A minibinder against a Bacteroides heparinolyticus transposase domain

Our target is a transposase DDE domain-containing protein from Bacteroides heparinolyticus: MPLLVYEGKSGKMILPILRPGQRNKSLSVHDILKRIIERIHKVWPRCVIELRGDSNFCSHEFMDWVEDECCFIEFVTGITANSVLYGRIDKHLRRCRNRYKKDHSDVRMYHSFEYRAGTWQHSQRIIAKNEINALREHARFIVTSNCNNKPETIYTSCGEWSCG

We start from this 89-residue minibinder: MDDRDIRVIEDPGADPELVRKAREAAREYARRYPGLKFVVKIFVDKSGKSQRVKIVGKPSDDSPAIIFFLDPEGRELLRLYRDFNVRPR

Modelled complex:
Amino acid sequence: MPLLVYEGKSGKMILPILRPGQRNKSLSVHDILKRIIERIHKVWPRCVIELRGDSNFCSHEFMDWVEDECCFIEFVTGITANSVLYGRIDKHLRRCRNRYKKDHSDVRMYHSFEYRAGTWQHSQRIIAKNEINALREHARFIVTSNCNNKPETIYTSCGEWSCG
Amino acid sequence: MDDRDIRVIEDPGADPELVRKAREAAREYARRYPGLKFVVKIFVDKSGKSQRVKIVGKPSDDSPAIIFFLDPEGRELLRLYRDFNVRPR
């Protein structure tokens, strides 16, 4: 899944970035992004840059770099589900299951919470999409610097590519 | 006090005095930029000793933003605009 760079006002995709296969993915992705972002920012210094990527681009180095050095960036990336993230939404998943039982119809609910993993310097917003239907129950997670917009709005703008 | 257009998000251990200063700054920003909804975020590093503030104002639906960064004393360090049509009163 490529990393997609969007112009913030229009939402148009500016540049897809394919993640190269290599032994040190975090450093390579970081270096490529930094060069591209610096060039874009030099040309359009007053624009906010939206970065959207899948879980392969989610790293504490990336998020720390954005928060510390690139305040003009808003990001939305997938994050790989793990037992800690599932634990944070346990009560919410129970509510989704109860609604499915009560309403006898498919459930899709969005929730957000602040979260800081042990390696992260700063808390970030996690958005969970929880779906229950006759075939399965599934939760997906994204991480974003956008604390203003509603979770569903942010999540659905992420598109169809894998977010984790 | 929680103004209806101002939401505050704090890391654990946020300094109450910094939170108070950040809320006051956001209230002033809200007066100067009516029609924006503000979110104040207080970042506390893992040691709990370094804190900073980011304040983002957006209209209700998404695209334009004004972003303020404050030091631990609540003083404005940086201000960014995403939409040049947003104006103070």

The site spans strands, loops and helices. The target offers nonpolar side chains at V48, C71 and F72, acids at E50, E67, D68, E74 and E114, and polar loops around H122 and N148. The binder meets them largely with its strands. All structures and binding effects here are computed predictions, and none is an experimental finding.

We begin with K41F+K58A, which comes out far behind the start in the prediction. Both binder lysines sit on strands and form salt bridges, K41 with target E114 and K58 with target E74, and K41 also hydrogen-bonds to the target's S123 backbone. Neither replacement can make such bonds, and the mutant cannot be placed reliably. We cannot apportion the loss between them.

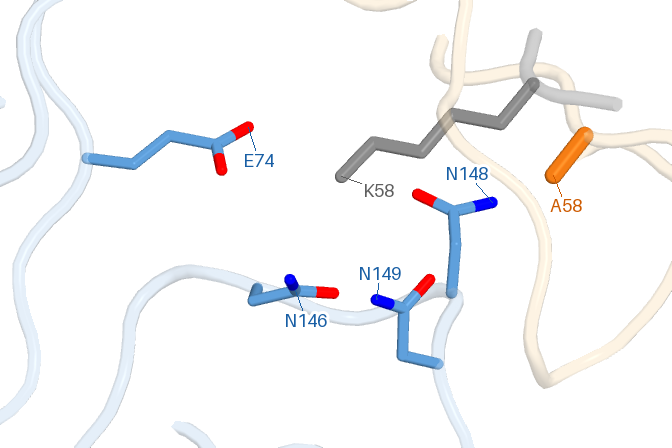
K58A beside target E74, N148 and N149, with the old side chain gray, the new one orange and target residues blue. Each close-up shows one of several predicted models, with close polar atoms joined by dashes; a bond that most other predictions lack is treated as absent in the text.

Again from the start, S63E+F84R is predicted to be severely damaging. Both are loop positions: binder S63 only grazes target G8 and K9, and F84 has no lasting partner. Such sparse contacts do not explain why the mutant lacks a dependable binding mode.

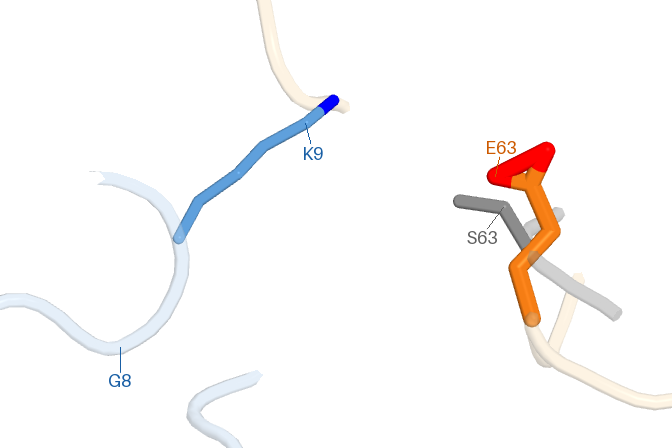
S63E beside target G8 and K9.

With K58P+F84Y, predicted affinity increases. Proline on the binder's third strand gives up the salt bridge to target E74, while tyrosine 84 still has no consistent contact. The binder shifts, gaining a salt bridge from its R7 to target E114 and a backbone hydrogen bond from its V44 to target Q121, but losing others, including its D11 bond to target S123. The new seating may explain the gain. We carry both mutations forward.

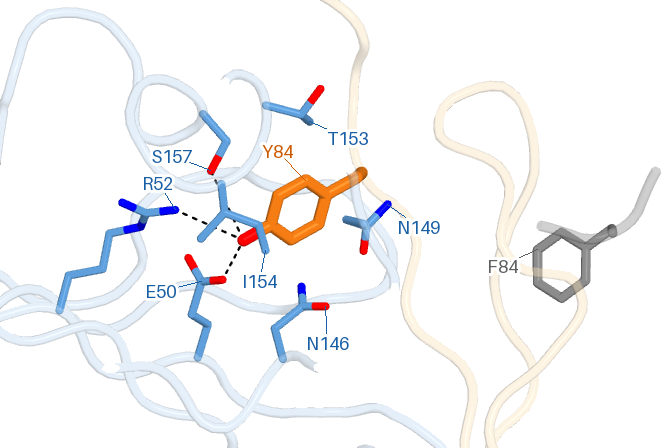
F84Y near target E50, R52 and T153, with the old binder overlaid on the new pose.

K41F+R82F is expected to be a much weaker binder than this new best design, and has no credible placement. K41 had bonded to the target's S123 backbone. R82, on the binder's fifth strand, had rested against target V48, paired with E74 and hydrogen-bonded to N148 and N149. Phenylalanine offers none of this polar chemistry, a likely cause of the loss.

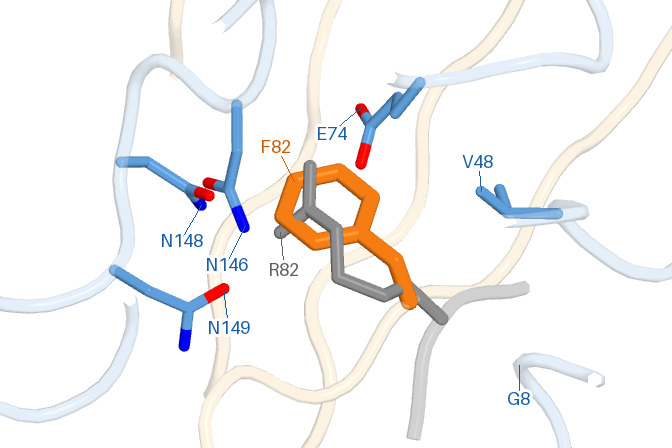
R82F overlaid on the earlier pose, near target V48, E74, N148 and N149.

R82F alone is predicted to destabilize the complex greatly. The binder adopts a different pose, with the phenylalanine against target V5, L33, I36 and F57. So this mutation is harmful even with K41 intact, which suggests that the arginine's polar bonds help locate the binder.

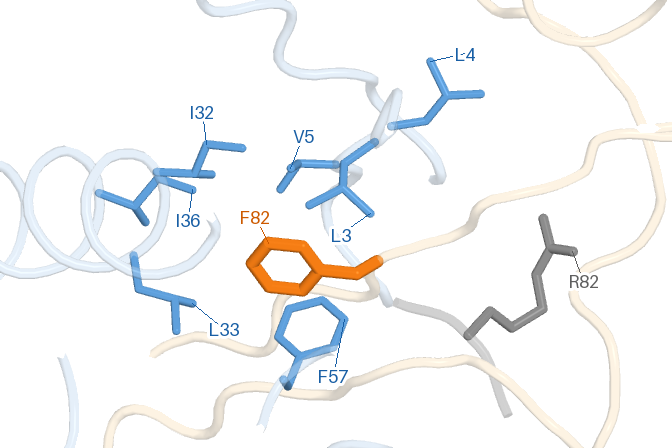
R82F among target V5, L33, I36 and F57, with the old binder overlaid on the new pose.

For V39A+R87K, predicted affinity decreases sharply. Binder V39, on the second strand, had leaned on target C147, while loop residue R87 had no regular partner. No trustworthy pose emerges. Alanine may be too short to maintain the packing, though the lysine could contribute too.

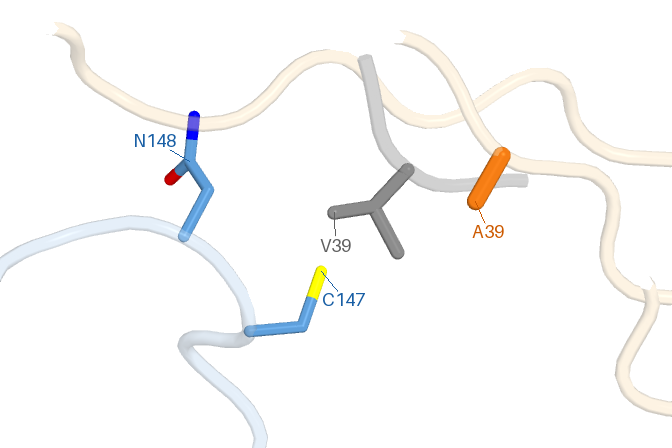
V39A overlaid on the earlier pose, beside target C147 and N148.

L80Y comes out behind in the prediction. The binder's fifth-strand leucine lies against target R46, V48 and F72. Tyrosine keeps V48 and adds a hydrogen bond to target E74, but loses R46 and F72. Apparently that bond does not repay the lost packing.

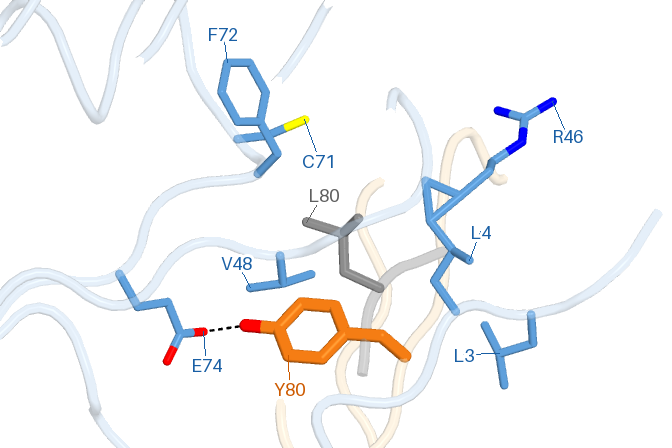
L80Y among target R46, V48, F72 and E74.

Y84E+R87F is predicted to be tolerated, with essentially no change. Neither binder loop residue had a persistent contact. Now the glutamate sits near the like-charged target E7, and the phenylalanine rests on target R46. These effects may cancel, or both may be small. We keep the best design so far.

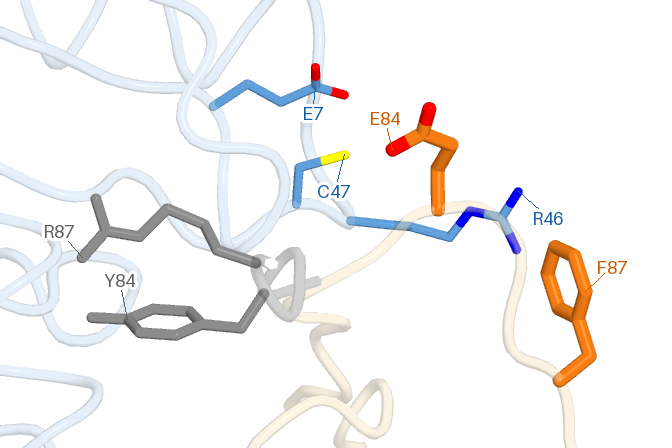
Y84E+R87F near target E7, R46 and C47, with the old binder overlaid on the new pose.

D61Q+Y84G is predicted to be highly damaging, leaving the binder's position uncertain. Its loop residue D61 had hydrogen-bonded to target N149, T153 and the K150 backbone. Glutamine is longer and uncharged, so it may fit that arrangement poorly, while glycine could loosen the loop at 84.

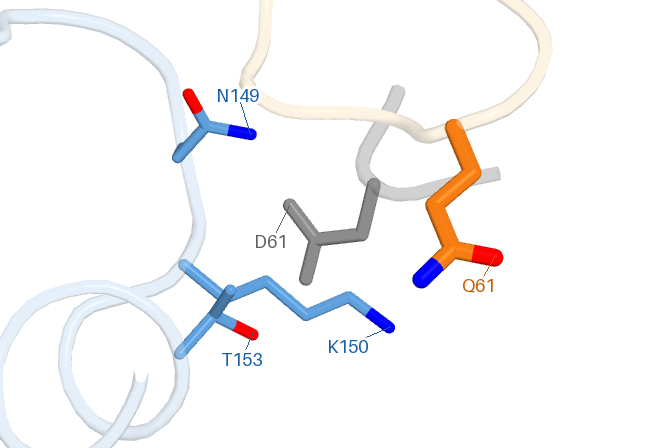
D61Q overlaid on the earlier pose, beside target N149, K150 and T153.

G57H+I67Y falls far behind in the prediction. On the binder's third strand, histidine merely brushes target N148, as glycine did. On the fourth, tyrosine presses on target V48 and E74, which isoleucine scarcely reached, and hydrogen-bonds to E74. Binder R82 gains a salt bridge to target E50, but binder K54 loses its bridge to E74. The added bulk may disturb better interactions than it creates.

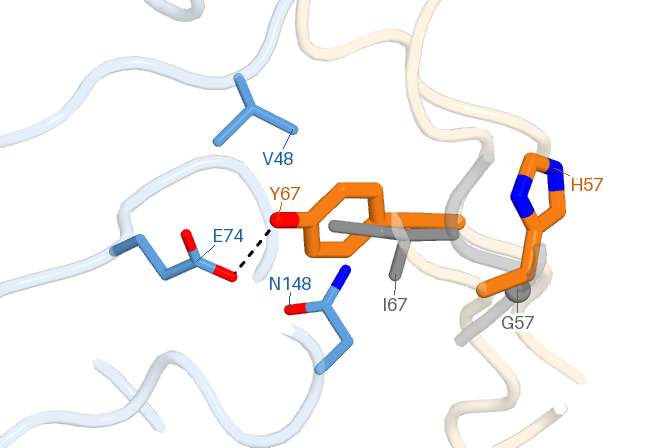
G57H+I67Y beside target V48, E74 and N148.

I67W is expected to be a far weaker binder. Isoleucine's light touch on target V48 and E74 gives way to a complex with no well-defined arrangement. Together with the previous mutant, this suggests little room for a large ring here.

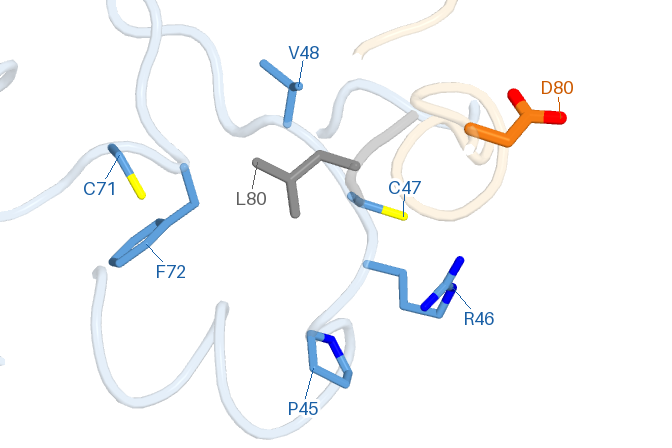
I67W beside target V48, C71 and E74.

V39I+L80D is predicted to destabilize the complex severely, with no reliable docking. Isoleucine enlarges the side chain facing target C147, and aspartate puts a charge where leucine met target R46, V48 and F72. Burying an acid against that largely nonpolar patch is a plausible cost, although this pair does not isolate it.

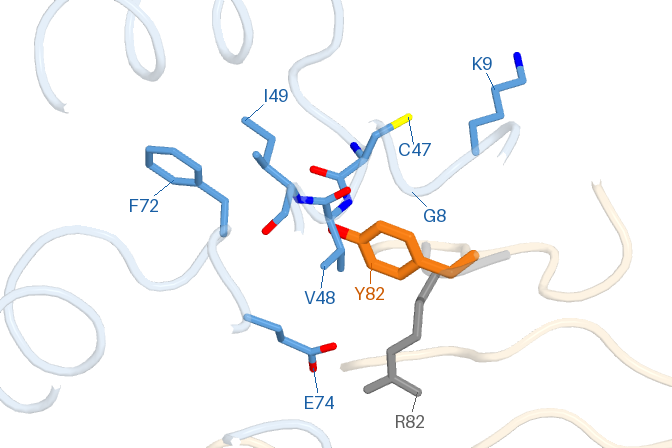
L80D overlaid on the earlier pose, among target R46, V48 and F72.

With R82Y, predicted affinity decreases steeply, and the placement is unresolved. Tyrosine can hydrogen-bond but cannot reproduce arginine's salt bridge to target E74. As with phenylalanine, a large aromatic side chain seems ill suited here.

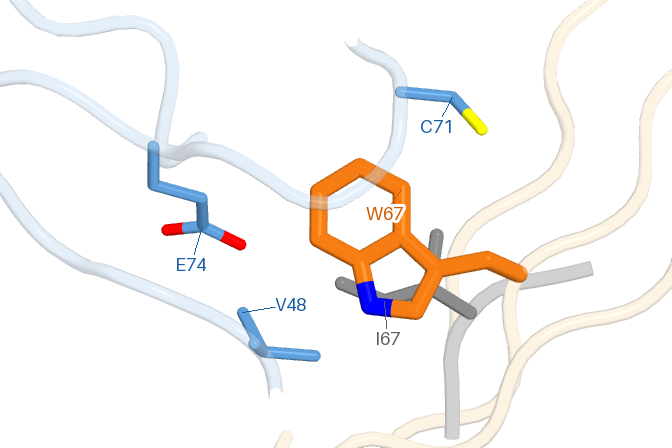
R82Y overlaid on the earlier pose, near target V48, F72 and E74.

D45E+R52P is predicted to be very damaging, and no convincing pose remains. Binder loop residue D45 had only skimmed target Q121, whereas binder R52, on the third strand, had paired with target D68 and bonded to the E67 backbone. Proline cannot do either and may distort the strand, making it the likelier culprit.

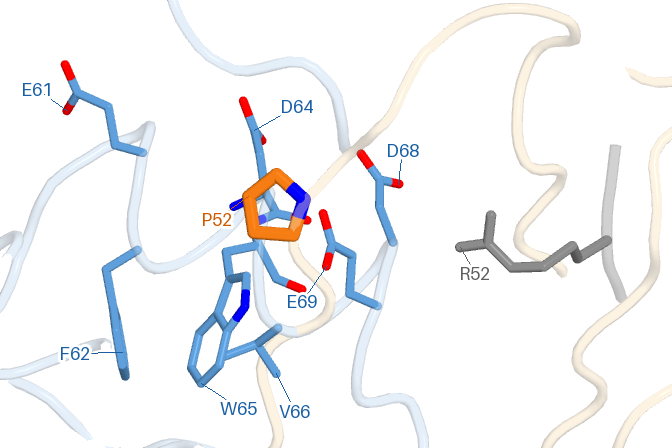
Binder R52P overlaid on the earlier pose, near target D64, D68 and E69.

D45L is predicted to be advantageous. Leucine makes only glancing contact with target D68, Q121 and H122, and binder R7 and R52 lose their salt bridges, so the contacts do not readily explain the gain. Removing a negative charge near target D68 may help. This becomes the best design so far.

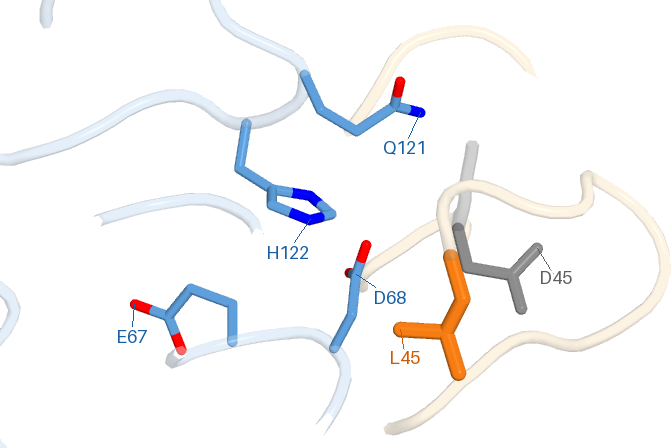
D45L beside target E67, D68, Q121 and H122.

P58Q+Y81F comes out ahead in the prediction. Glutamine hydrogen-bonds to target N148 and N149, where proline had no stable contact. On the binder's fifth strand, phenylalanine loses tyrosine's packing against target R46 but keeps the backbone bonds to R46 and V48. An amide suits the asparagine-rich loop and may drive the gain, though neither mutation is tested alone. We keep both.

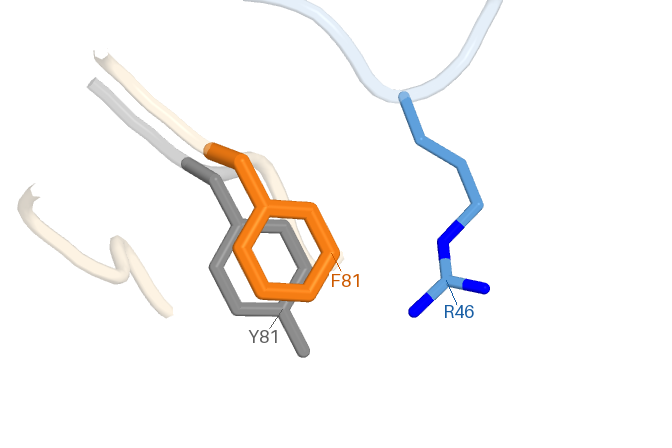
Y81F beside target R46.

F81D+R82H comes out about level in the prediction. Aspartate gains a salt bridge to target R46 but loses the backbone bond to V48. Histidine gives up arginine's contacts with target V48, E74 and N148, instead bonding backbone to backbone with R46 and resting on C47. The new contacts may offset the lost ones, so arginine is replaceable in this setting. We do not adopt the pair.

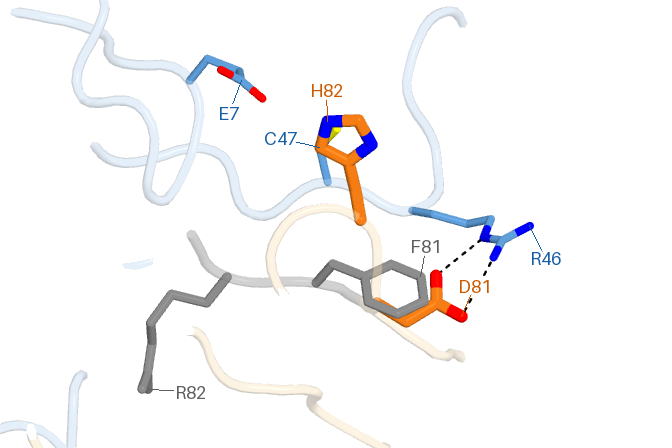
F81D+R82H near target E7, R46 and C47, with the old binder overlaid on the new pose.

The overall best design carries D45L+K58Q+Y81F+F84Y, has a confidently modelled interface, and is expected to be a much stronger binder than the start: MDDRDIRVIEDPGADPELVRKAREAAREYARRYPGLKFVVKIFVLKSGKSQRVKIVGQPSDDSPAIIFFLDPEGRELLRLFRDYNVRPR

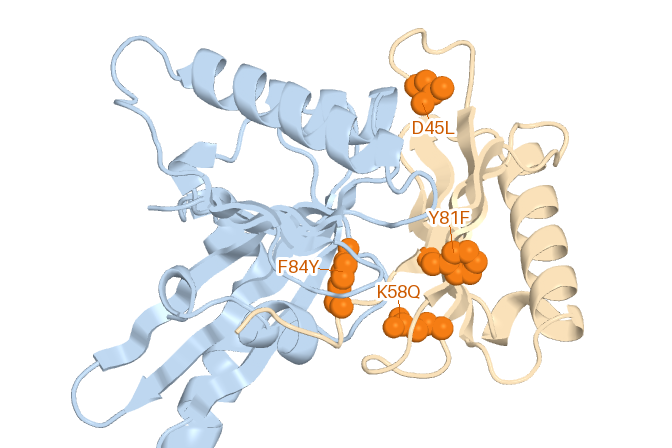
The final complex, with the target pale blue, the binder pale orange and side chains that differ from the start as orange spheres.

So what does this target want? The predictions favor a binder strand whose backbone at 81 pairs with target R46 and V48, flanked by leucine at 80 for the nonpolar patch and arginine at 82 for target E74 and N148. The target's N148 to T153 stretch suits hydrogen-bonding side chains, here binder Q58 and D61. Binder V39, F43 and F69 supply packing, K54 pairs with target E74, and K41 and R52 reach the target's backbone, though none of these is tested alone. At binder position 45, leucine is favored over aspartate.

The predictions argue against large rings at binder position 67, phenylalanine or tyrosine at 82, and tyrosine at 80. Less certainly, because they appear only in pairs, they also disfavor aspartate at 80, phenylalanine at 41 and proline at 52.